# A minibinder against Hpr, side chain by side chain

Our target was the MarR-type helix-turn-helix domain of Hpr, a transcriptional regulator from Bacillus licheniformis. The site was a broad, mostly helical surface bordered by loops, and the binder was a 63-residue design with two helices. The structures and binding effects described here may be plausible, but all were computed, not measured.

The target: ALLFSQRMAQLSKALWKSIEKDWQQWIKPYDLNINEHHILWIAYQLNGASISEIAKFGVMHVSTAFNFSKKLEERGYLEFSKKLNDKRNTYIQLTPKGEEVFLKILESYDPTRNAVLKGAQPLHQLYGKFPEIVEMMSIIRHIYG

The starting binder: HSEEIEDLSVEEQQERGEKYYMNMAESALKVADEKGASPEEKMGAVITQLVQFLRFFAFSKNQ

Folding the sequences together gives this model.
Amino acid sequence: ALLFSQRMAQLSKALWKSIEKDWQQWIKPYDLNINEHHILWIAYQLNGASISEIAKFGVMHVSTAFNFSKKLEERGYLEFSKKLNDKRNTYIQLTPKGEEVFLKILESYDPTRNAVLKGAQPLHQLYGKFPEIVEMMSIIRHIYG
Amino acid sequence: HSEEIEDLSVEEQQERGEKYYMNMAESALKVADEKGASPEEKMGAVITQLVQFLRFFAFSKNQ
Repeated sequence: ALLFSQRMAQLSKALWKSIEKDWQQWIKPYDLNINEHHILWIAYQLNGASISEIAKFGVMHVSTAFNFSKKLEERGYLEFSKKLNDKRNTYIQLTPKGEEVFLKILESYDPTRNAVLKGAQPLHQLYGKFPEIVEMMSIIRHIYG
Repeated sequence: HSEEIEDLSVEEQQERGEKYYMNMAESALKVADEKGASPEEKMGAVITQLVQFLRFFAFSKNQ
């Protein structure tokens, strides 16, 4: 049981590293790293976000979220603001240029270049299909919930 | 007085994060579908999004 649990943790780490590599290759033409792309995505989906939200949802330290947001501002992709009733949080929102580049990156996603898919091909031949995203998120919620 | 984000319950923070990751996954799958992705290619995207959600969920439990 203990060796199995440690084994699963090692496999999960290796899987994430593979996903990171594929993700970085996807966004490399746009001179972005994964954290910067996450910031754009969070700001797009939330129609603006605080640095705290970026750090939380982007799985990064607050200092990292702030530093990469500053770099994105220097490139014209987002702008900083503050709310009068929340002077401890820094907020960002995408500029029109930032929204344009985010949508262009999304449209460039290539589902055929997924290392996880290549490694999962034998499983597909055995099982036929995998659960939908909604089903998988429900499973995770029940495990951790 | 505290920040509203930091005042949210763990459950509320997770619900907000789940919505973000669901929307992210749906956007990626929509693009894959528009490009005629096979069921296998869509499955790879689902697995990828599952791993990202697991990472967020584990990170949230450690905060």

Each mutant was built on the incumbent, the best design so far, and compared with it. Substituted residues always belong to the binder, and the partners they touched belong to the target.

## The leading loop and the helices

We began with p.Glu6Asp/p.Ala45Ile. Glu6, in the leading loop, only grazed target Ser52, while Ala45, in the second helix, hardly reached Tyr109 and Asn114. Now, when it came to this pair, predicted binding got far better, and both substitutions were kept. Asp6 hydrogen-bonded to Ser52 and formed a salt bridge with Lys56, and Ile45 rested against Tyr109. A better-placed charge, fuller hydrophobic packing, or both could account for the gain.

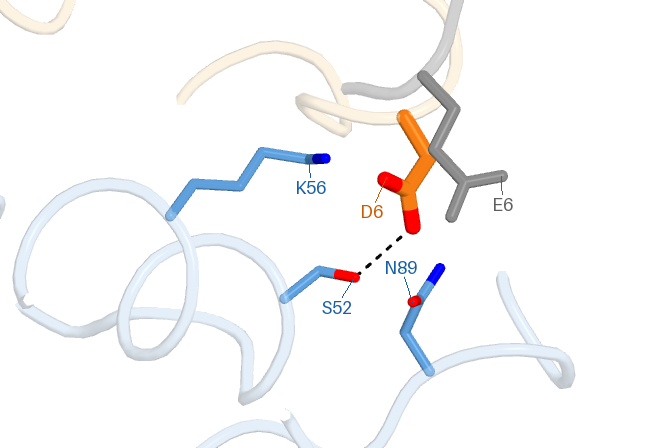
Here is p.Glu6Asp, with the old side chain gray, the new one orange, and target Ser52, Lys56 and Asn89 blue. The close-ups each come from a single predicted structure, whose polar contacts are dashed; only those that persist from model to model count as bonds in the text.

Next came p.Ile5Met/p.Gln13Tyr. Loop residue Ile5 lay against target Ser52, Glu53, Lys56 and Phe57, and Gln13, in the first helix, against Lys56. Predicted affinity came out about even, so the incumbent stayed. Met5 kept the same partners and Tyr13 added Phe57, but binder Asp6 lost its hydrogen bond. Gains and losses may have cancelled.

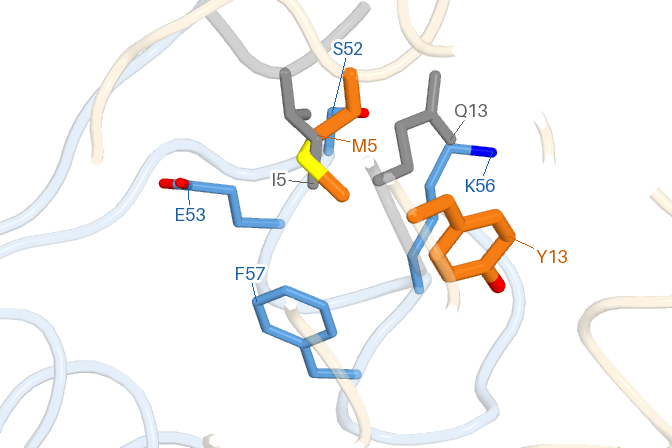
The substitutions p.Ile5Met/p.Gln13Tyr appear beside target Ser52, Glu53, Lys56 and Phe57.

The mutant p.Tyr21Trp/p.Phe56Tyr changed an aromatic residue on each helix. Tyr21 touched target His38 and hydrogen-bonded to the backbone of Phe57; binder Phe56 met target Lys56 and Phe57. Introducing the pair sharply lowered modelled binding. Tyr56 held the same contacts, but Trp21 turned to Met137. Perhaps the larger ring did not fit its old place, though neither substitution was tested alone.

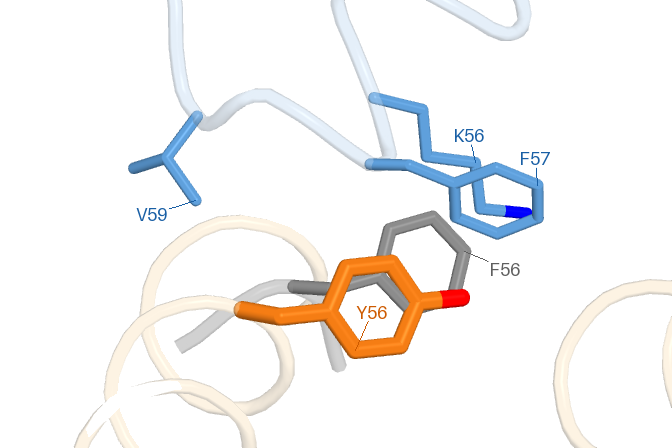
Here p.Phe56Tyr is drawn with target Lys56, Phe57 and Val59.

With p.Tyr20Ser, just one residue changed. Tyr20, on the first helix, hydrogen-bonded to target His38 and nestled among Trp41, Ile42, Gln45 and Phe57. This mutant's computed binding underperformed the incumbent's by a wide margin. The complex could not be modelled with confidence, so serine's contacts were unknown. Most likely, so small a side chain could not replace the ring's packing.

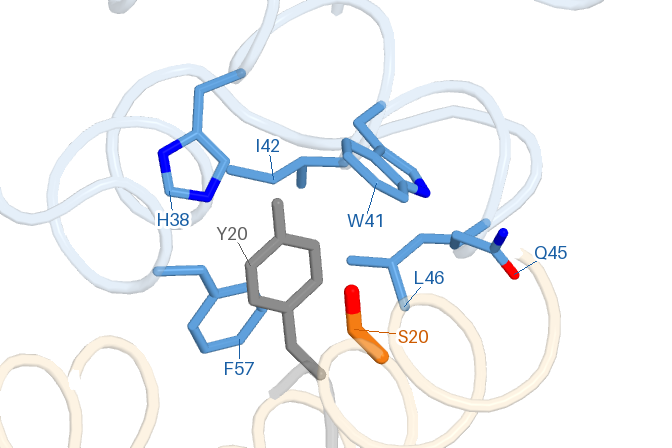
This view shows p.Tyr20Ser with target His38, Trp41, Ile42, Gln45 and Phe57.

Then we had p.Met24Ile/p.Ser27Ile/p.Val31Ala/p.Met43Ile. Along the first helix, Met24 touched target His38 and Trp41, while Ser27 and Val31 met Leu106; on the second, Met43 met Leu117. The mutant was expected to bind far less avidly than the incumbent. Ile24 contacted Trp41 and Gln45, Ile27 only brushed the target, Ala31 had no lasting partner, and Ile43 shifted to Phe130. Binder Tyr20 also lost His38. Poorer packing along the first helix was a plausible cause.

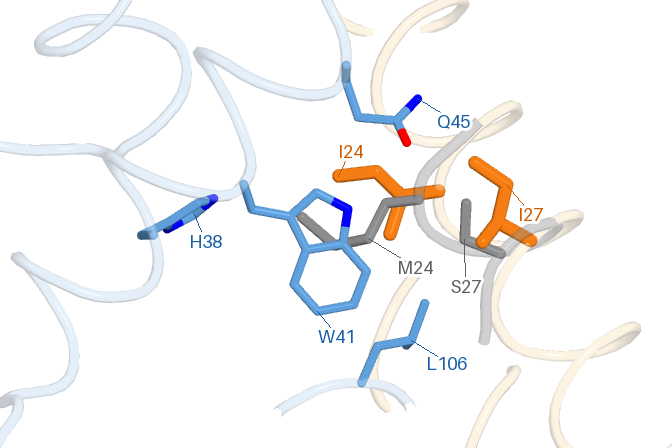
The substitutions p.Met24Ile/p.Ser27Ile appear with target His38, Trp41, Gln45 and Leu106.

In p.Asp6His/p.Phe59Met, the outgoing Asp6 had polar links to target Ser52 and Lys56, and Phe59, late in the second helix, leaned on Lys56 and Val59. This mutant was predicted to associate much less readily than the incumbent. His6 merely skimmed Asp86 and Asn89, and Met59 kept only Val59. Both positions had let go of Lys56, suggesting that the lysine favored a nearby negative charge, a ring against its hydrocarbon stem, or both.

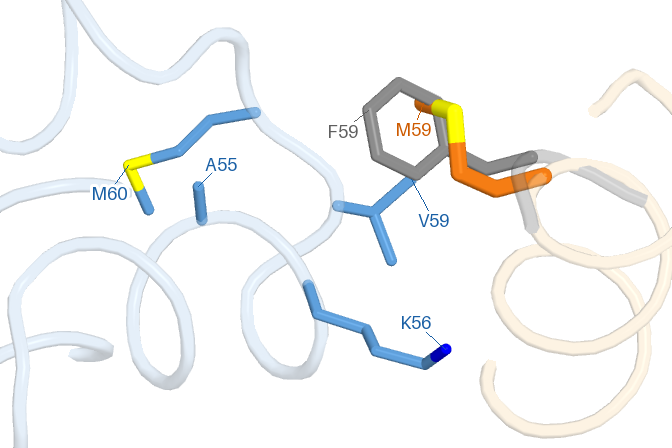
Here p.Phe59Met is shown near target Ala55, Lys56, Val59 and Met60.

## The first helix and its surroundings

That brought us to p.Ala28Leu. Ala28, on the first helix, made only glancing contact with target Tyr109. When it came to this substitution, predicted binding got better, and the mutant became the incumbent. Leu28 reached Trp26, Trp41 and Tyr109, although binder Tyr20 and Met24 lost touch with target His38. Here the credit belonged to a single substitution, which probably filled an aromatic hollow that alanine had left open.

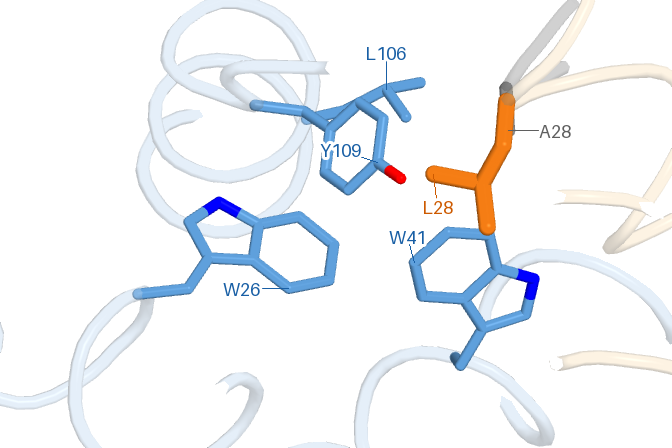
This view shows p.Ala28Leu among target Trp26, Trp41, Leu106 and Tyr109.

The mutant p.Ile5Gln/p.Asn23His/p.Phe53Tyr/p.Phe57Ile ranged more widely. Ile5 covered target Ser52, Glu53, Lys56 and Phe57, and Asn23 grazed Gln45. On the binder's second helix, Phe53 met Met137 and Ile140, and Phe57 met Tyr144 and Gly145. Its computed affinity came out behind the incumbent's. His23, Tyr53 and Ile57 all found packing partners, but Gln5 kept only Glu53, now with a hydrogen bond, and binder Asp6 lost its polar links. A loosened loop may have been the cost.

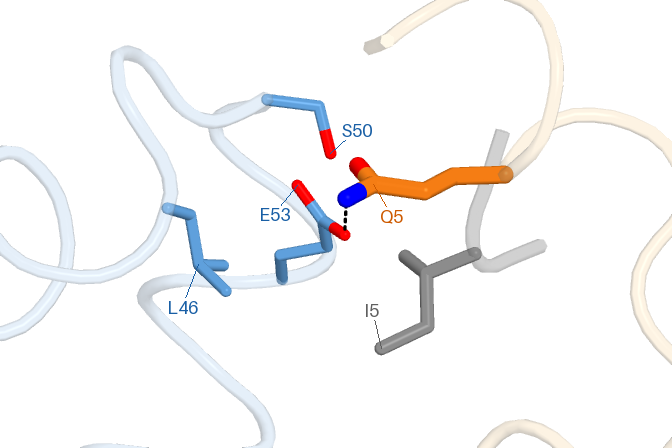
With the old binder overlaid on the new pose, p.Ile5Gln appears beside target Leu46, Ser50 and Glu53.

All of p.Gln13Ile/p.Gln14Leu/p.Glu18Met/p.Met24Gln lay in the first helix. Gln13 touched target Lys56, Gln14 had no regular partner, Glu18 touched Met137 and formed a salt bridge with Arg141, and Met24 met Trp41. Introducing these substitutions left predicted binding essentially intact, and they were not kept. Each position retained its partners, with Met18 packing against Arg141, so that salt bridge seemed replaceable in this setting.

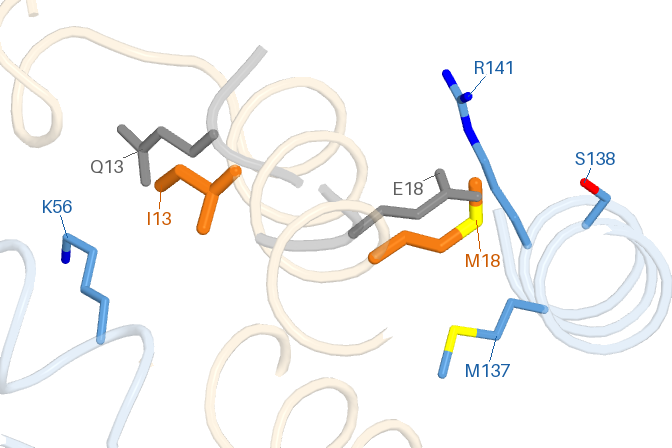
The substitutions p.Gln13Ile/p.Glu18Met appear with target Lys56, Met137, Ser138 and Arg141.

## The second helix and the flanking contacts

On the second helix came p.Ile47Val/p.Leu54Trp/p.Phe56Trp/p.Phe59Tyr. Ile47 touched target Val116, Ala120 and Phe130, and Leu54 touched Tyr144. Phe56 and Phe59 shared target Lys56, also meeting Phe57 and Val59 respectively. The mutant's modelled binding underperformed the incumbent's. Trp54 spread onto Ser5, Met8, Ala9 and Ile140, and both tryptophans made hydrogen bonds, but Val47 lost Ala120 and Tyr59 lost Lys56. Binder Ile5 lost packing too, so the added bulk may have disturbed the loop.

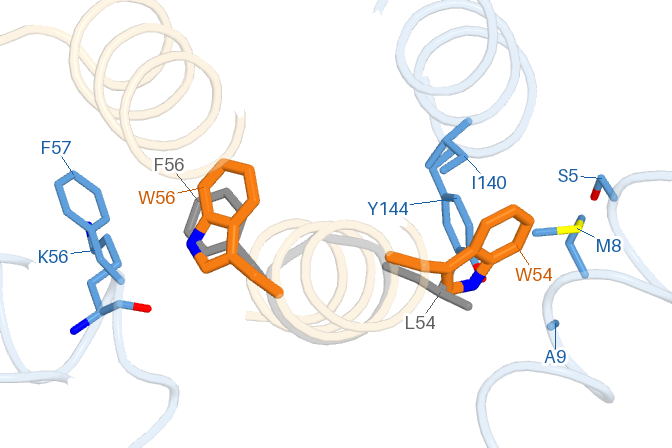
Here p.Leu54Trp/p.Phe56Trp is drawn with target Met8, Lys56, Phe57, Ile140 and Tyr144.

We moved on to p.Glu4Pro/p.Tyr21Phe/p.Val31Phe/p.Glu41Tyr. Loop residue Glu4 hydrogen-bonded to target Asn89 and Tyr91, close to the like-charged Asp86. Tyr21 engaged target His38 and Phe57, Val31 met Leu106, and Glu41, early in the second helix, met Pro111 and Thr112. The mutant was expected to bind far less avidly than the incumbent. Pro4 touched Asp86, Phe21 lost its hydrogen bond and reached Met137, Phe31 stayed on Leu106, and Tyr41 met Tyr109 and Pro111. Binder Tyr20 slipped off target Trp41, but the contacts singled out no cause.

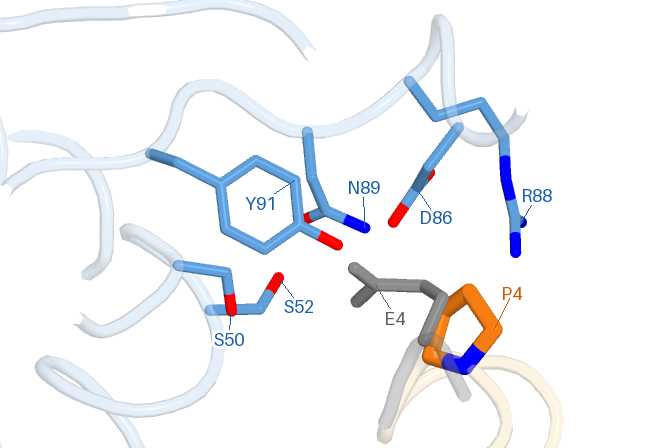
This view shows p.Glu4Pro near target Asp86, Arg88, Asn89 and Tyr91.

For p.Met24Ala/p.Ser27Met, we returned to the first helix, where Met24 lay on target Trp41 and Ser27 just brushed Trp41 and Leu106. With this pair, predicted binding stayed about where it was, and the incumbent remained. Ala24 still touched Trp41, while Met27 reached Trp41, Tyr44, Gln45 and Phe102. Bulk added at one position may have made up for bulk removed a turn away.

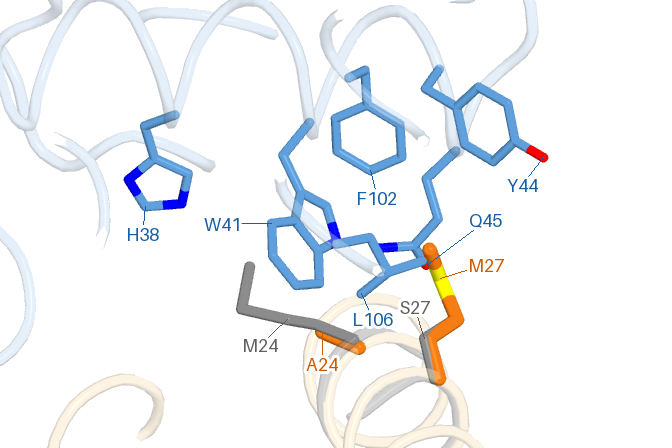
The substitutions p.Met24Ala/p.Ser27Met appear beside target Trp41, Tyr44, Gln45 and Phe102.

In p.Glu4Ser/p.Ile47Leu/p.Phe57Glu/p.Ser60Ile, the outgoing Glu4 bonded to target Asn89 and Tyr91 near Asp86. On the binder's second helix, Ile47 touched Val116, Ala120 and Phe130, Phe57 touched Tyr144 and Gly145, and Ser60 had no consistent partner. Predicted affinity came out slightly ahead, making this the incumbent. Leu47 settled against Val116 and Met136, Ser4 grazed Asn89, and neither Glu57 nor Ile60 held a contact. Relieved charge repulsion or the leucine's repacking might explain the small gain.

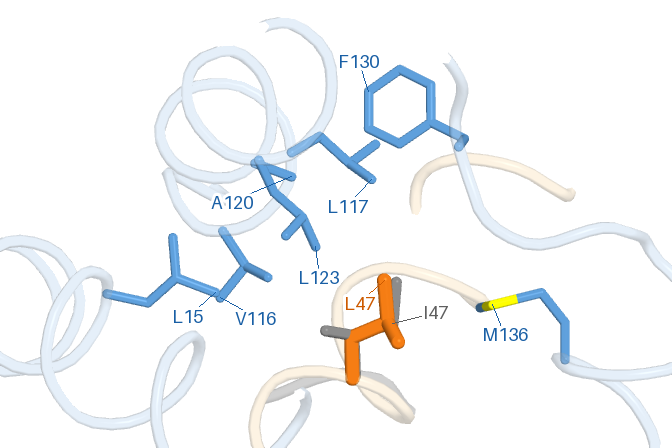
Here p.Ile47Leu is shown among target Val116, Ala120, Phe130 and Met136.

Then came p.Tyr20Phe/p.Tyr21Phe/p.Met22Ser/p.Gln52His. The tyrosines packed around target His38, hydrogen-bonding to it and to the Phe57 backbone respectively. Met22 touched Ile143 and Tyr144, and Gln52, on the second helix, touched Trp16 and Trp23. Introducing the set left computed binding about the same, so the incumbent stood. Phe20 retained target Ile42, Gln45 and Phe57, Phe21 met Phe57 and Met137, Ser22 made only faint contact, and His52 kept both tryptophans. The rings apparently mattered more than their hydroxyls here.

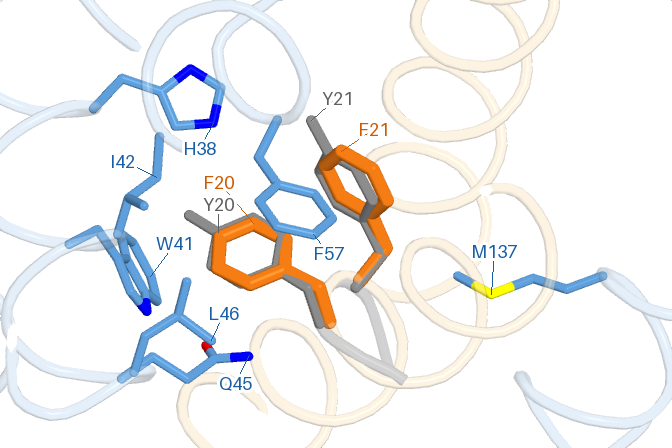
The substitutions p.Tyr20Phe/p.Tyr21Phe appear with target His38, Trp41, Ile42, Gln45, Phe57 and Met137.

## The interface as a whole

The best design carried p.Glu4Ser/p.Glu6Asp/p.Ala28Leu/p.Ala45Ile/p.Ile47Leu/p.Phe57Glu/p.Ser60Ile. Its predicted binding was far better than the starting binder's, and its interface was modelled with confidence.

Its sequence: HSESIDDLSVEEQQERGEKYYMNMAESLLKVADEKGASPEEKMGIVLTQLVQFLRFEAFIKNQ

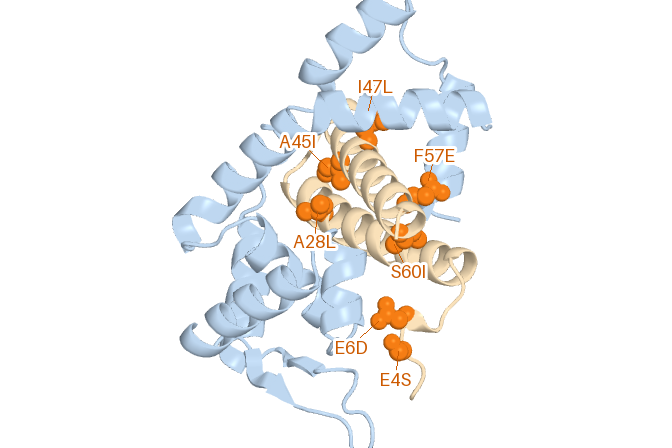
The whole complex shows the target in pale blue, the binder in pale orange, and side chains that differ from the start as orange spheres.

So what did this target want? The predictions favored an aromatic ring at binder position 20, against target Ile42, Gln45 and Phe57, and leucine at 28, among target Trp26, Trp41 and Tyr109. Single substitutions supported both. With less certain individual credit, they favored a hydrophobic residue at binder position 5 and aspartate at 6, both beside target Lys56, along with isoleucine at 45 and leucine or isoleucine at 47.

They disfavored shrinking binder position 20 to serine, and combinations that loosened the leading loop or enlarged the rings at 21, 56 and 59. Extra bulk was most clearly favored where a small side chain had fallen short of a hydrophobic patch.